# Helical minibinder design against YhbY

The site on YhbY, a ribosome assembly RNA-binding protein from Lactobacillales, poses a mixed chemical problem. Two helices and their neighboring loops present leucine and isoleucine side chains among aspartates, glutamates and small polar residues. A binder has to cover the nonpolar patches without stranding the polar groups beside them. The structures and outcomes here are all computed, and no binding has been measured.

Target sequence: MSKNLSGKQKQFFKKRAHPLKPIVQIGKNGISTEVLEDIDRVLAKRELIKISILQNSDETNETVKEALESIGAIVISQIGRISIVFRVASEPKYRDVSAAYFETFGEGIDHDN

Starting design: DESEVEALEEEVLKFAKENFGGKFVKVVKRLMKRQKAKSKGNPEEYEAFLRILFKFFIRRAAVLKEAQ

Predicted starting complex, target first:
């Protein structure tokens, strides 16, 4: 089933996301094949990122969240036009955030499903 | 060919249901509907999207199996 994070679990990610700047911008063309590939590539090595929806985009927080979930990401929080996004890296050597999560909570983030 | 695109759509949705469940399929169907509309009936553009999405699903399923 979909993951329901506790307040403490969400705060774990939000605290780590706070100093980050958005590294993916969704503009006029919205959620395209190219945007999905870019997000996937970034998430393969950076488990926690911020994504912004530019003012010229017709995408909403809901449509962006759905697209991100479709590629296996978890949307931690959406504040304004910024989404805080997490996905476990494919290669163990890039699993910095997920490893810290496991040390903090004693479980993997995908454990429930 | 539109029939080939429809077959790919069905294959992607079947894979998603078998590996990720019905709630995920609802999300995928909404995304597909929006992307199909954005492609404005260009089946080659929509087919490319479906193939990329399918690659994401296959990779995701493999990651989930590794976690077991």
């Amino acid at each position: 089933m979909s993951k329901n994070l506790s307040g403490k679990q969400k705060q774990f990610f939000k605290k780590r996301a706070h100093p980050l700047k958005p590294i993916v911008q969704i503009g006029k063309n919205g959620i395209s094949t190219e945007v999905l590939e870019d997000i996937d590539r970034v998430l393969a090595k950076r488990e926690l990122i911020k994504i912004s929806i530019l003012q010229n985009s017709d995408e909403t927080n809901e449509t962006v969240k759905e697209a991100l979930e479709s590629i296996g990401a978890i949307v931690i929080s959406q504040i304004g036009r910024i989404s805080i996004v997490f996905r476990v890296a494919s290669e163990p050597k890039y699993r910095d955030v997920s490893a810290a999560y496991f040390e903090t909570f004693g479980e993997g983030i995908d454990h429930d499903n | 060919d539109e029939s080939e695109v429809e077959a790919l759509e069905e294959e992607v949705l079947k894979f998603a249901k078998e590996n990720f469940g019905g709630k995920f399929v609802k999300v995928v169907k909404r995304l597909m509907k929006r992307q199909k509309a954005k492609s404005k009936g260009n089946p080659e553009e929509y087919e490319a999207f479906l193939r990329i999405l399918f690659k994401f699903f296959i990779r995701r399923a493999a990651v989930l199996k590794e976690a077991q």

The 68-residue binder meets the target with its second and third helices. Helix 2 runs along target T63, E66, A67 and S70, while helix 3 covers target T33, L36, E37, D40 and I71. Each trial modifies the best design so far and is compared with it. Substitutions always refer to the binder.

## Trial 1: R34N/F49W/E66Y

This combination is predicted to destabilize the complex greatly. In the starting design, binder R34 on helix 2 lies against target T63, and binder F49 on helix 3 covers target L36. Binder E66 has no consistent partner. The variant cannot be placed reliably on the target, so its contacts are unknown and no single substitution can be blamed.

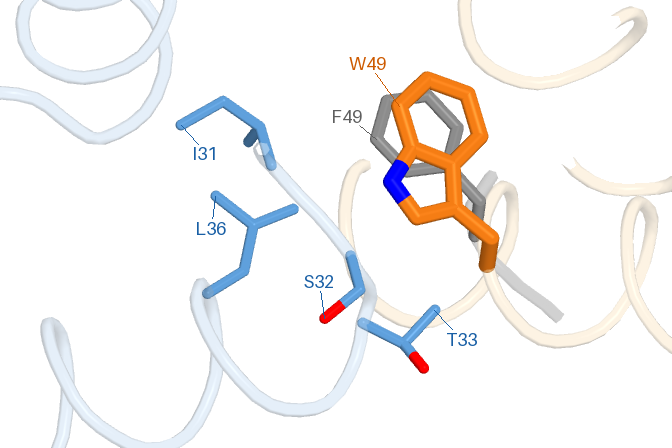
F49W near target I31, S32, T33 and L36, with the old side chain gray, the new one orange and target residues blue. The close-ups each come from a single predicted structure, whose polar contacts are dashed; the description keeps to bonds found in a majority of the models.

## Trial 2: V27I/L31V/L64K

The result is a far better predicted binder. On helix 2, the longer I27 keeps its contact with target E66 and adds E69, while the shorter V31 trades target A67 for E66 and S70. On helix 3, L64 only grazed target D110, whereas K64 forms a salt bridge with target D112. Binder L53 also reaches target S70. A closer fit between helices may contribute, as may the charge pair. All three substitutions are carried forward.

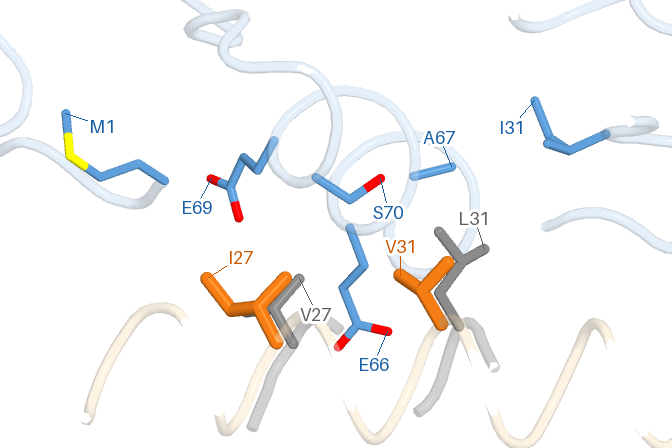
L31V and V27I near target I31, E66, A67, E69 and S70.

## Trial 3: R34E/F49L/R59N

These substitutions make a much poorer predicted binder, with no dependable bound structure. Binder R34 had formed a salt bridge with target E59, and binder R59 another with target D40. The variant reverses the first charge, removes the second and shrinks the side chain over target L36. Placing glutamate beside an acidic patch is a plausible liability, but it is not tested alone.

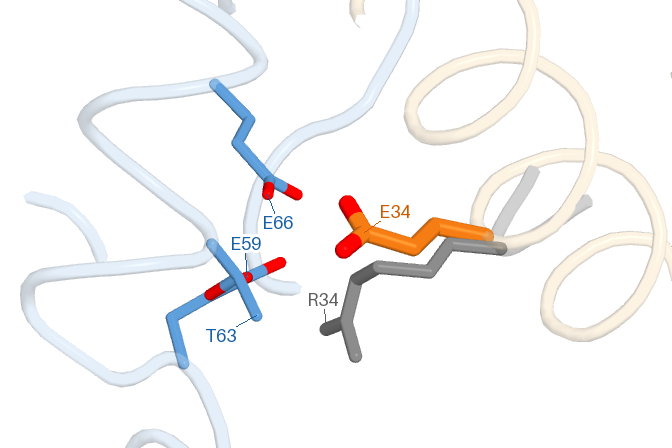
R34E near target E59, T63 and E66, with the variant laid onto the earlier design's pose.

## Trial 4: A67L

A67L is predicted to stabilize the complex substantially. The alanine, near the end of helix 3, had no regular contact, but leucine reaches target V88 and F102. Binder R59 now also rests against target S90, and binder E66 pairs with target R95. The likely explanation is that leucine covers nonpolar surface beyond the reach of a methyl group, extending the interface. L67 is kept.

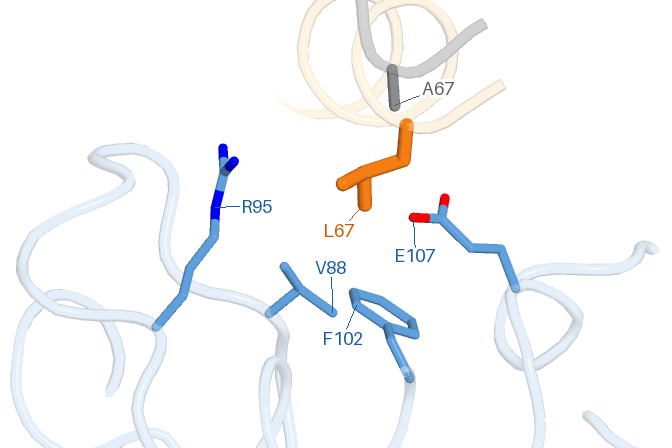
A67L near target V88, R95, F102 and E107, with the old binder laid onto the new pose.

## Trial 5: F24H

With histidine here, the design is a poorer predicted binder. Both rings sit against target S70 from helix 2. Binder K64 gains a contact with target D112, but binder L53 loses its own with S70. The smaller, more polar ring may cover this spot less well than phenylalanine, which stays.

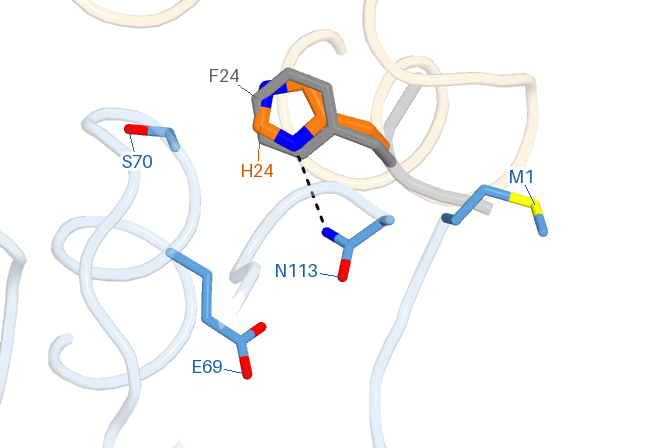
F24H near target M1, E69, S70 and N113.

## Trial 6: F20R/F24W/F57S

A large destabilization of the complex is predicted. On helix 1, R20 replaces faint contacts with a hydrogen bond to the backbone of target S70. However, W24 shifts from target S70 to E69, S57 gives up the light touch F57 had on S70, and binder V63 leaves target S90. Removing two phenylalanines from around S70 may cost more than the new polar contact returns.

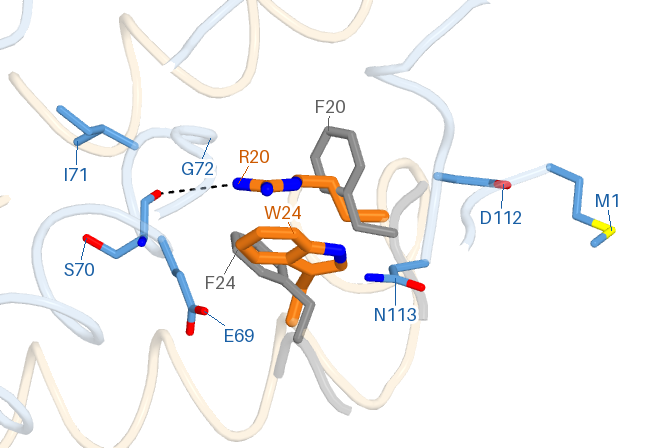
F24W and F20R near target E69, S70, I71 and G72.

## Trial 7: K23R/F24Y/I27L

This helix 2 variant is a poorer predicted binder. Y24 keeps the ring against target S70 and adds hydrogen bonds to the backbone of target E69 and S70. L27 adds target S70 to the contacts of I27, and position 23 still only brushes target N113. These contacts do not explain the loss, but they show that an added hydrogen bond is no guarantee of a gain.

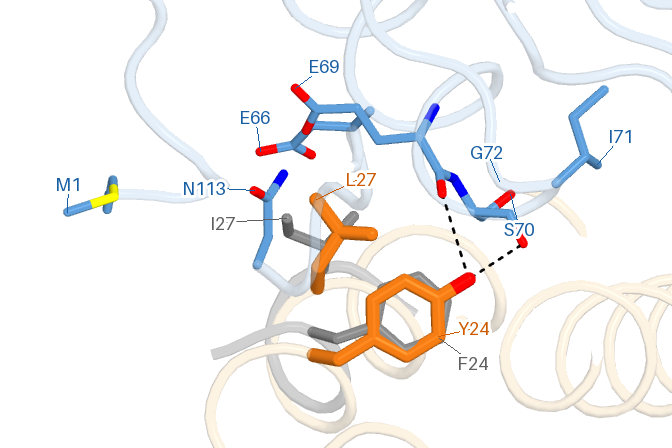
F24Y and I27L near target E66, E69, S70 and I71.

## Trial 8: Q35Y

Tyrosine at this helix 2 position is predicted to destabilize the complex. Glutamine skimmed target I31, S32 and T33, whereas the ring presses against S32 and T33. A large aromatic group may be awkward beside these small polar residues, although no lost contact accounts for the result. Q35 remains.

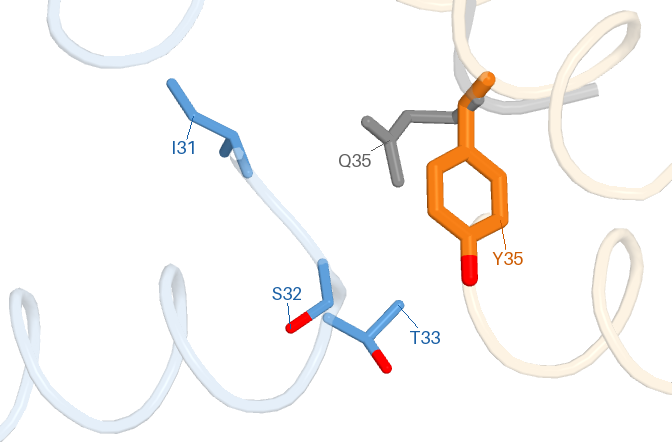
Q35Y near target I31, S32 and T33.

## Trial 9: K23R

Predicted binding is essentially unchanged. Lysine hardly reached target N113, and arginine lies against target K3, bringing two positive charges together. The extra contact and the repulsion may cancel, or both may be negligible. K23R, which is not kept, therefore seems an unlikely cause of the loss in trial 7.

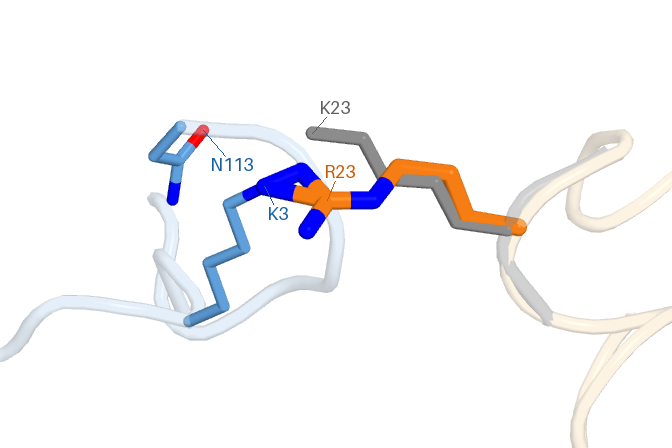
K23R near target K3 and N113.

## Trial 10: F20D/V63M/Q68R

Together these give a far poorer predicted binder. D20 loses the faint contacts of F20 with target M1 and D112. On helix 3, M63 spreads from target S90 onto V88 and A89, while the terminal R68 just reaches target D110 and H111. The contacts offer no clear cause, though an aspartate facing an acidic region could be unfavorable.

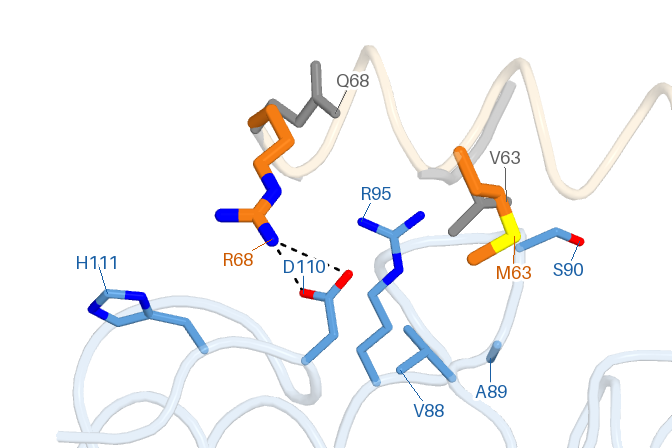
V63M and Q68R near target V88, A89, S90, D110 and H111.

## Trial 11: F24Y/R59Y/L67Y

The three tyrosines are predicted to destabilize the complex severely. Y24 again bonds to the backbone of target E69 and S70. Y59 stays against target S90 but loses the arginine's hydrogen bond to it and its salt bridge with target D40, while also removing a like charge near target R87. Y67 retains target V88 but exchanges F102 for G108. The rings may simply fit less well, and their separate effects are unknown.

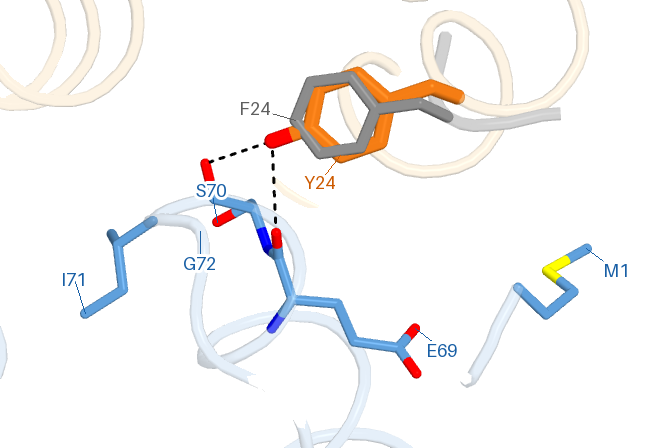
F24Y near target E69, S70, I71 and G72.

## Trial 12: V31A/F49Y/F56Y

This variant is a much poorer predicted binder. A31 retains only a trace of the valine's contact with target S70 and none with target E66. Y49 still covers target L36, and Y56 extends from target D40 and I71 to G72 and R87, bonding to the I71 backbone. Binder I27 slips from target E66 to S70, L53 leaves that serine, and K38 loses its bond to the target I31 backbone. The pattern suggests a disturbed fit across both helices.

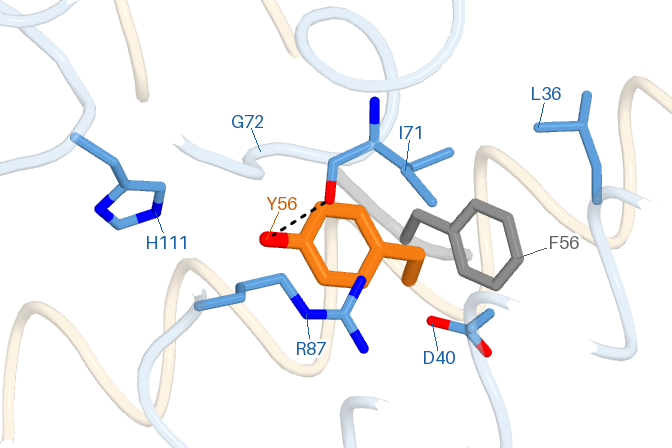
F56Y near target L36, D40, I71, G72 and R87.

## Trial 13: K14D

Reversing this charge makes no appreciable difference to the predicted stability of the complex. Position 14 lies on helix 1, and neither side chain engages the target, which probably explains the tolerance. K14 is retained.

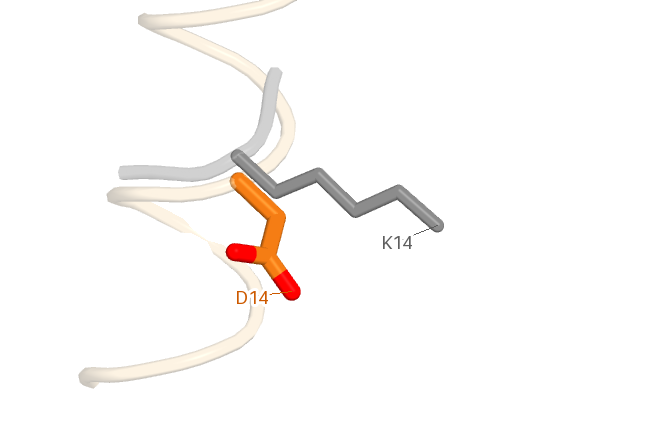
K14D, with no target residue close enough to be drawn.

## Trial 14: F49N

On its own, F49N is predicted to destabilize the complex greatly. Asparagine touches and hydrogen-bonds to target T33 but abandons target L36. Binder F57 settles onto target S70, while L53 loses S70, R59 loses target S90 and K38 loses its bond to target I31. The phenyl ring appears to anchor the pose in a way that a small amide cannot. Tryptophan, leucine and tyrosine here also accompanied large losses, though only in combinations.

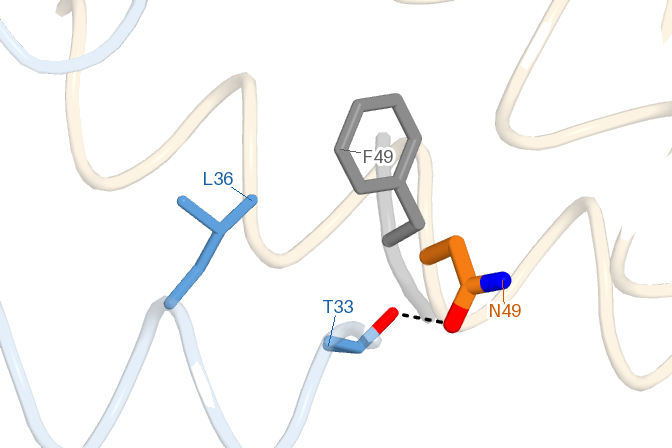
F49N near target T33 and L36.

## Trial 15: I52A/F56I/F57N

Trimming these three helix 3 side chains yields a better predicted binder. A52 maintains contact with target E37, and I56 keeps target D40 and I71 while adding L36. N57 turns a glancing contact into a hydrogen bond with the backbone of target S70. Binder F49 gains target S32, I27 gains target S70, and R34 switches its salt bridge from target E66 to E59. Binder K38 and R59 lose contacts with target I31 and S90, respectively. Less bulk may let the helix seat more closely, but the credit belongs to the set, which is carried forward.

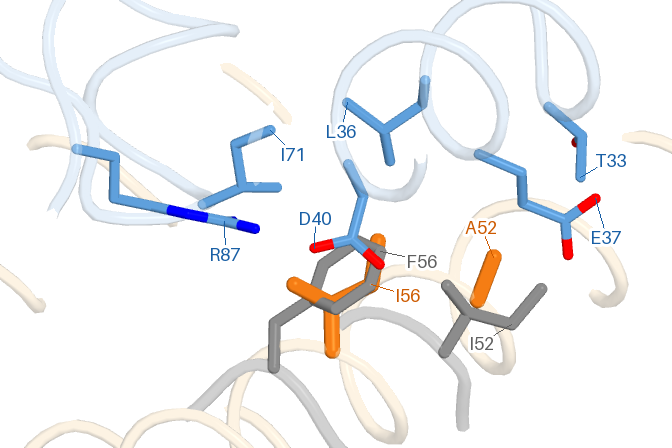
F56I and I52A near target L36, E37, D40 and I71.

## Trial 16: Q35L

The leucine variant is neither a better nor a poorer predicted binder. Like glutamine, leucine only grazes target I31. Binder K38 regains its backbone hydrogen bond there, while F49 loses target S32. Nonpolar character alone seems to offer nothing at this edge, and Q35 stays.

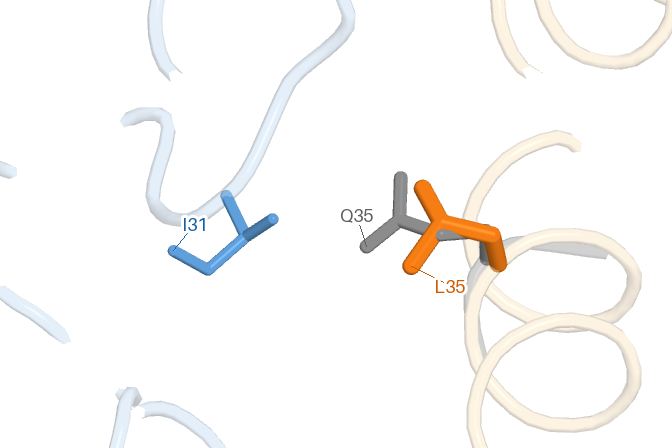
Q35L near target I31.

## Trial 17: K23R/A48K/R59K

The complex is predicted to be about as stable as before. R23, like the lysine, remains at the fringe of target M1 and S2. On helix 3, K48 settles against target T33 and pairs with target E34, although binder E45 also nears that negative charge. K59 loses the salt bridge with target D40, and binder R30 loses its bridge with target E66. Gains may offset losses, or these pairs may each matter little. None of the substitutions is kept.

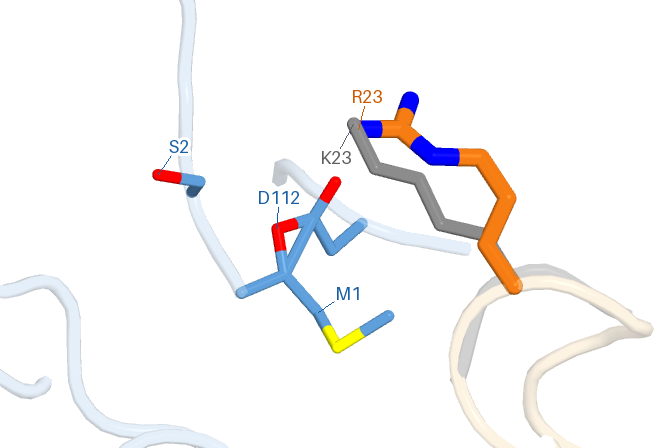
K23R near target M1, S2 and D112.

## Trial 18: Q35H

Histidine leaves predicted binding much as it was. It lightly touches target I31, as glutamine did, along with S32 and T33. Binder E45 gains hydrogen bonds to target T33, while F49, L53 and L67 lose contacts with target S32, L36 and V88, respectively. Position 35 appears to tolerate side chains that stay in light contact, so Q35 remains.

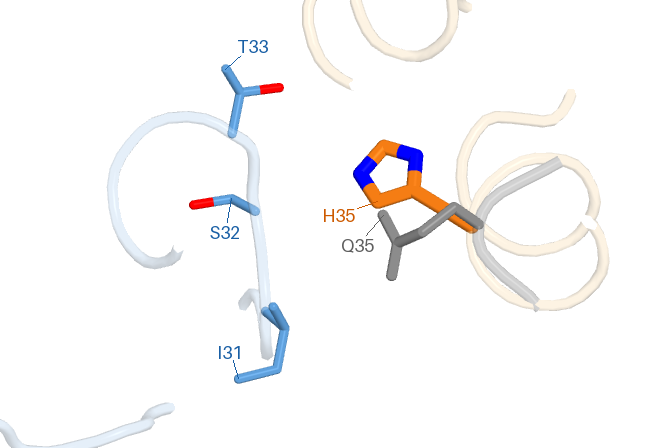
Q35H near target I31, S32 and T33.

## What the target wants from a binder

The best design overall comes from trial 15 and carries V27I/L31V/I52A/F56I/F57N/L64K/A67L. It is a far better predicted binder than the starting design, and its interface is modelled with confidence.

Final design: DESEVEALEEEVLKFAKENFGGKFVKIVKRVMKRQKAKSKGNPEEYEAFLRALFKINIRRAAVKKELQ

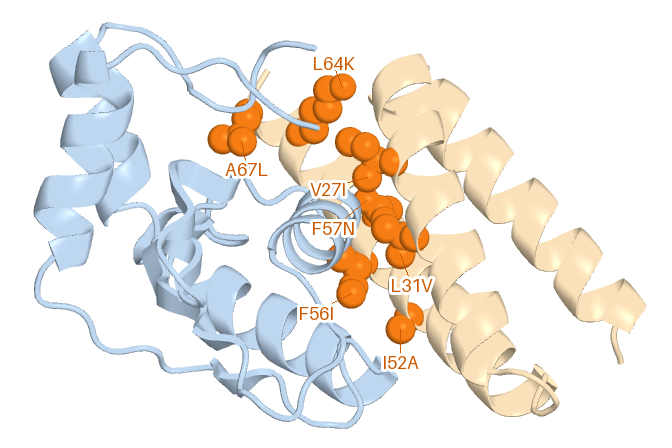
The whole final complex, with the target pale blue, the binder pale orange and side chains that differ from the start as orange spheres.

The predictions favor nonpolar coverage at three places. Over target L36 and I71, binder F49 works alongside L53 and I56. Around target E66, E69 and S70, binder F24 is joined by the branched I27 and V31. At the end of helix 3, binder L67 reaches target V88. Single substitutions directly support F24, F49 and L67, whereas I27, V31 and the compact A52/I56/N57 set are supported only in groups.

Polar contacts complete the modelled interface. Binder N57 and R60 bond to the backbone of target S70 and I71. Basic residues face the acids, with binder R30 at target E66, R34 and K38 at target E59, and R59 at target D40, while binder E66 pairs with target R95. Not every pair appears essential.

The predictions argue against smaller polar replacements for binder F24 or F49, and against tyrosine at position 35. Every variant that introduces tyrosine is a poorer predicted binder, even when it gains hydrogen bonds, though most carry other substitutions too. Binder positions 14 and 23 show little effect from the single changes tried. Overall, the predictions favor side chains sized to the surface over added bulk or extra hydrogen bonds.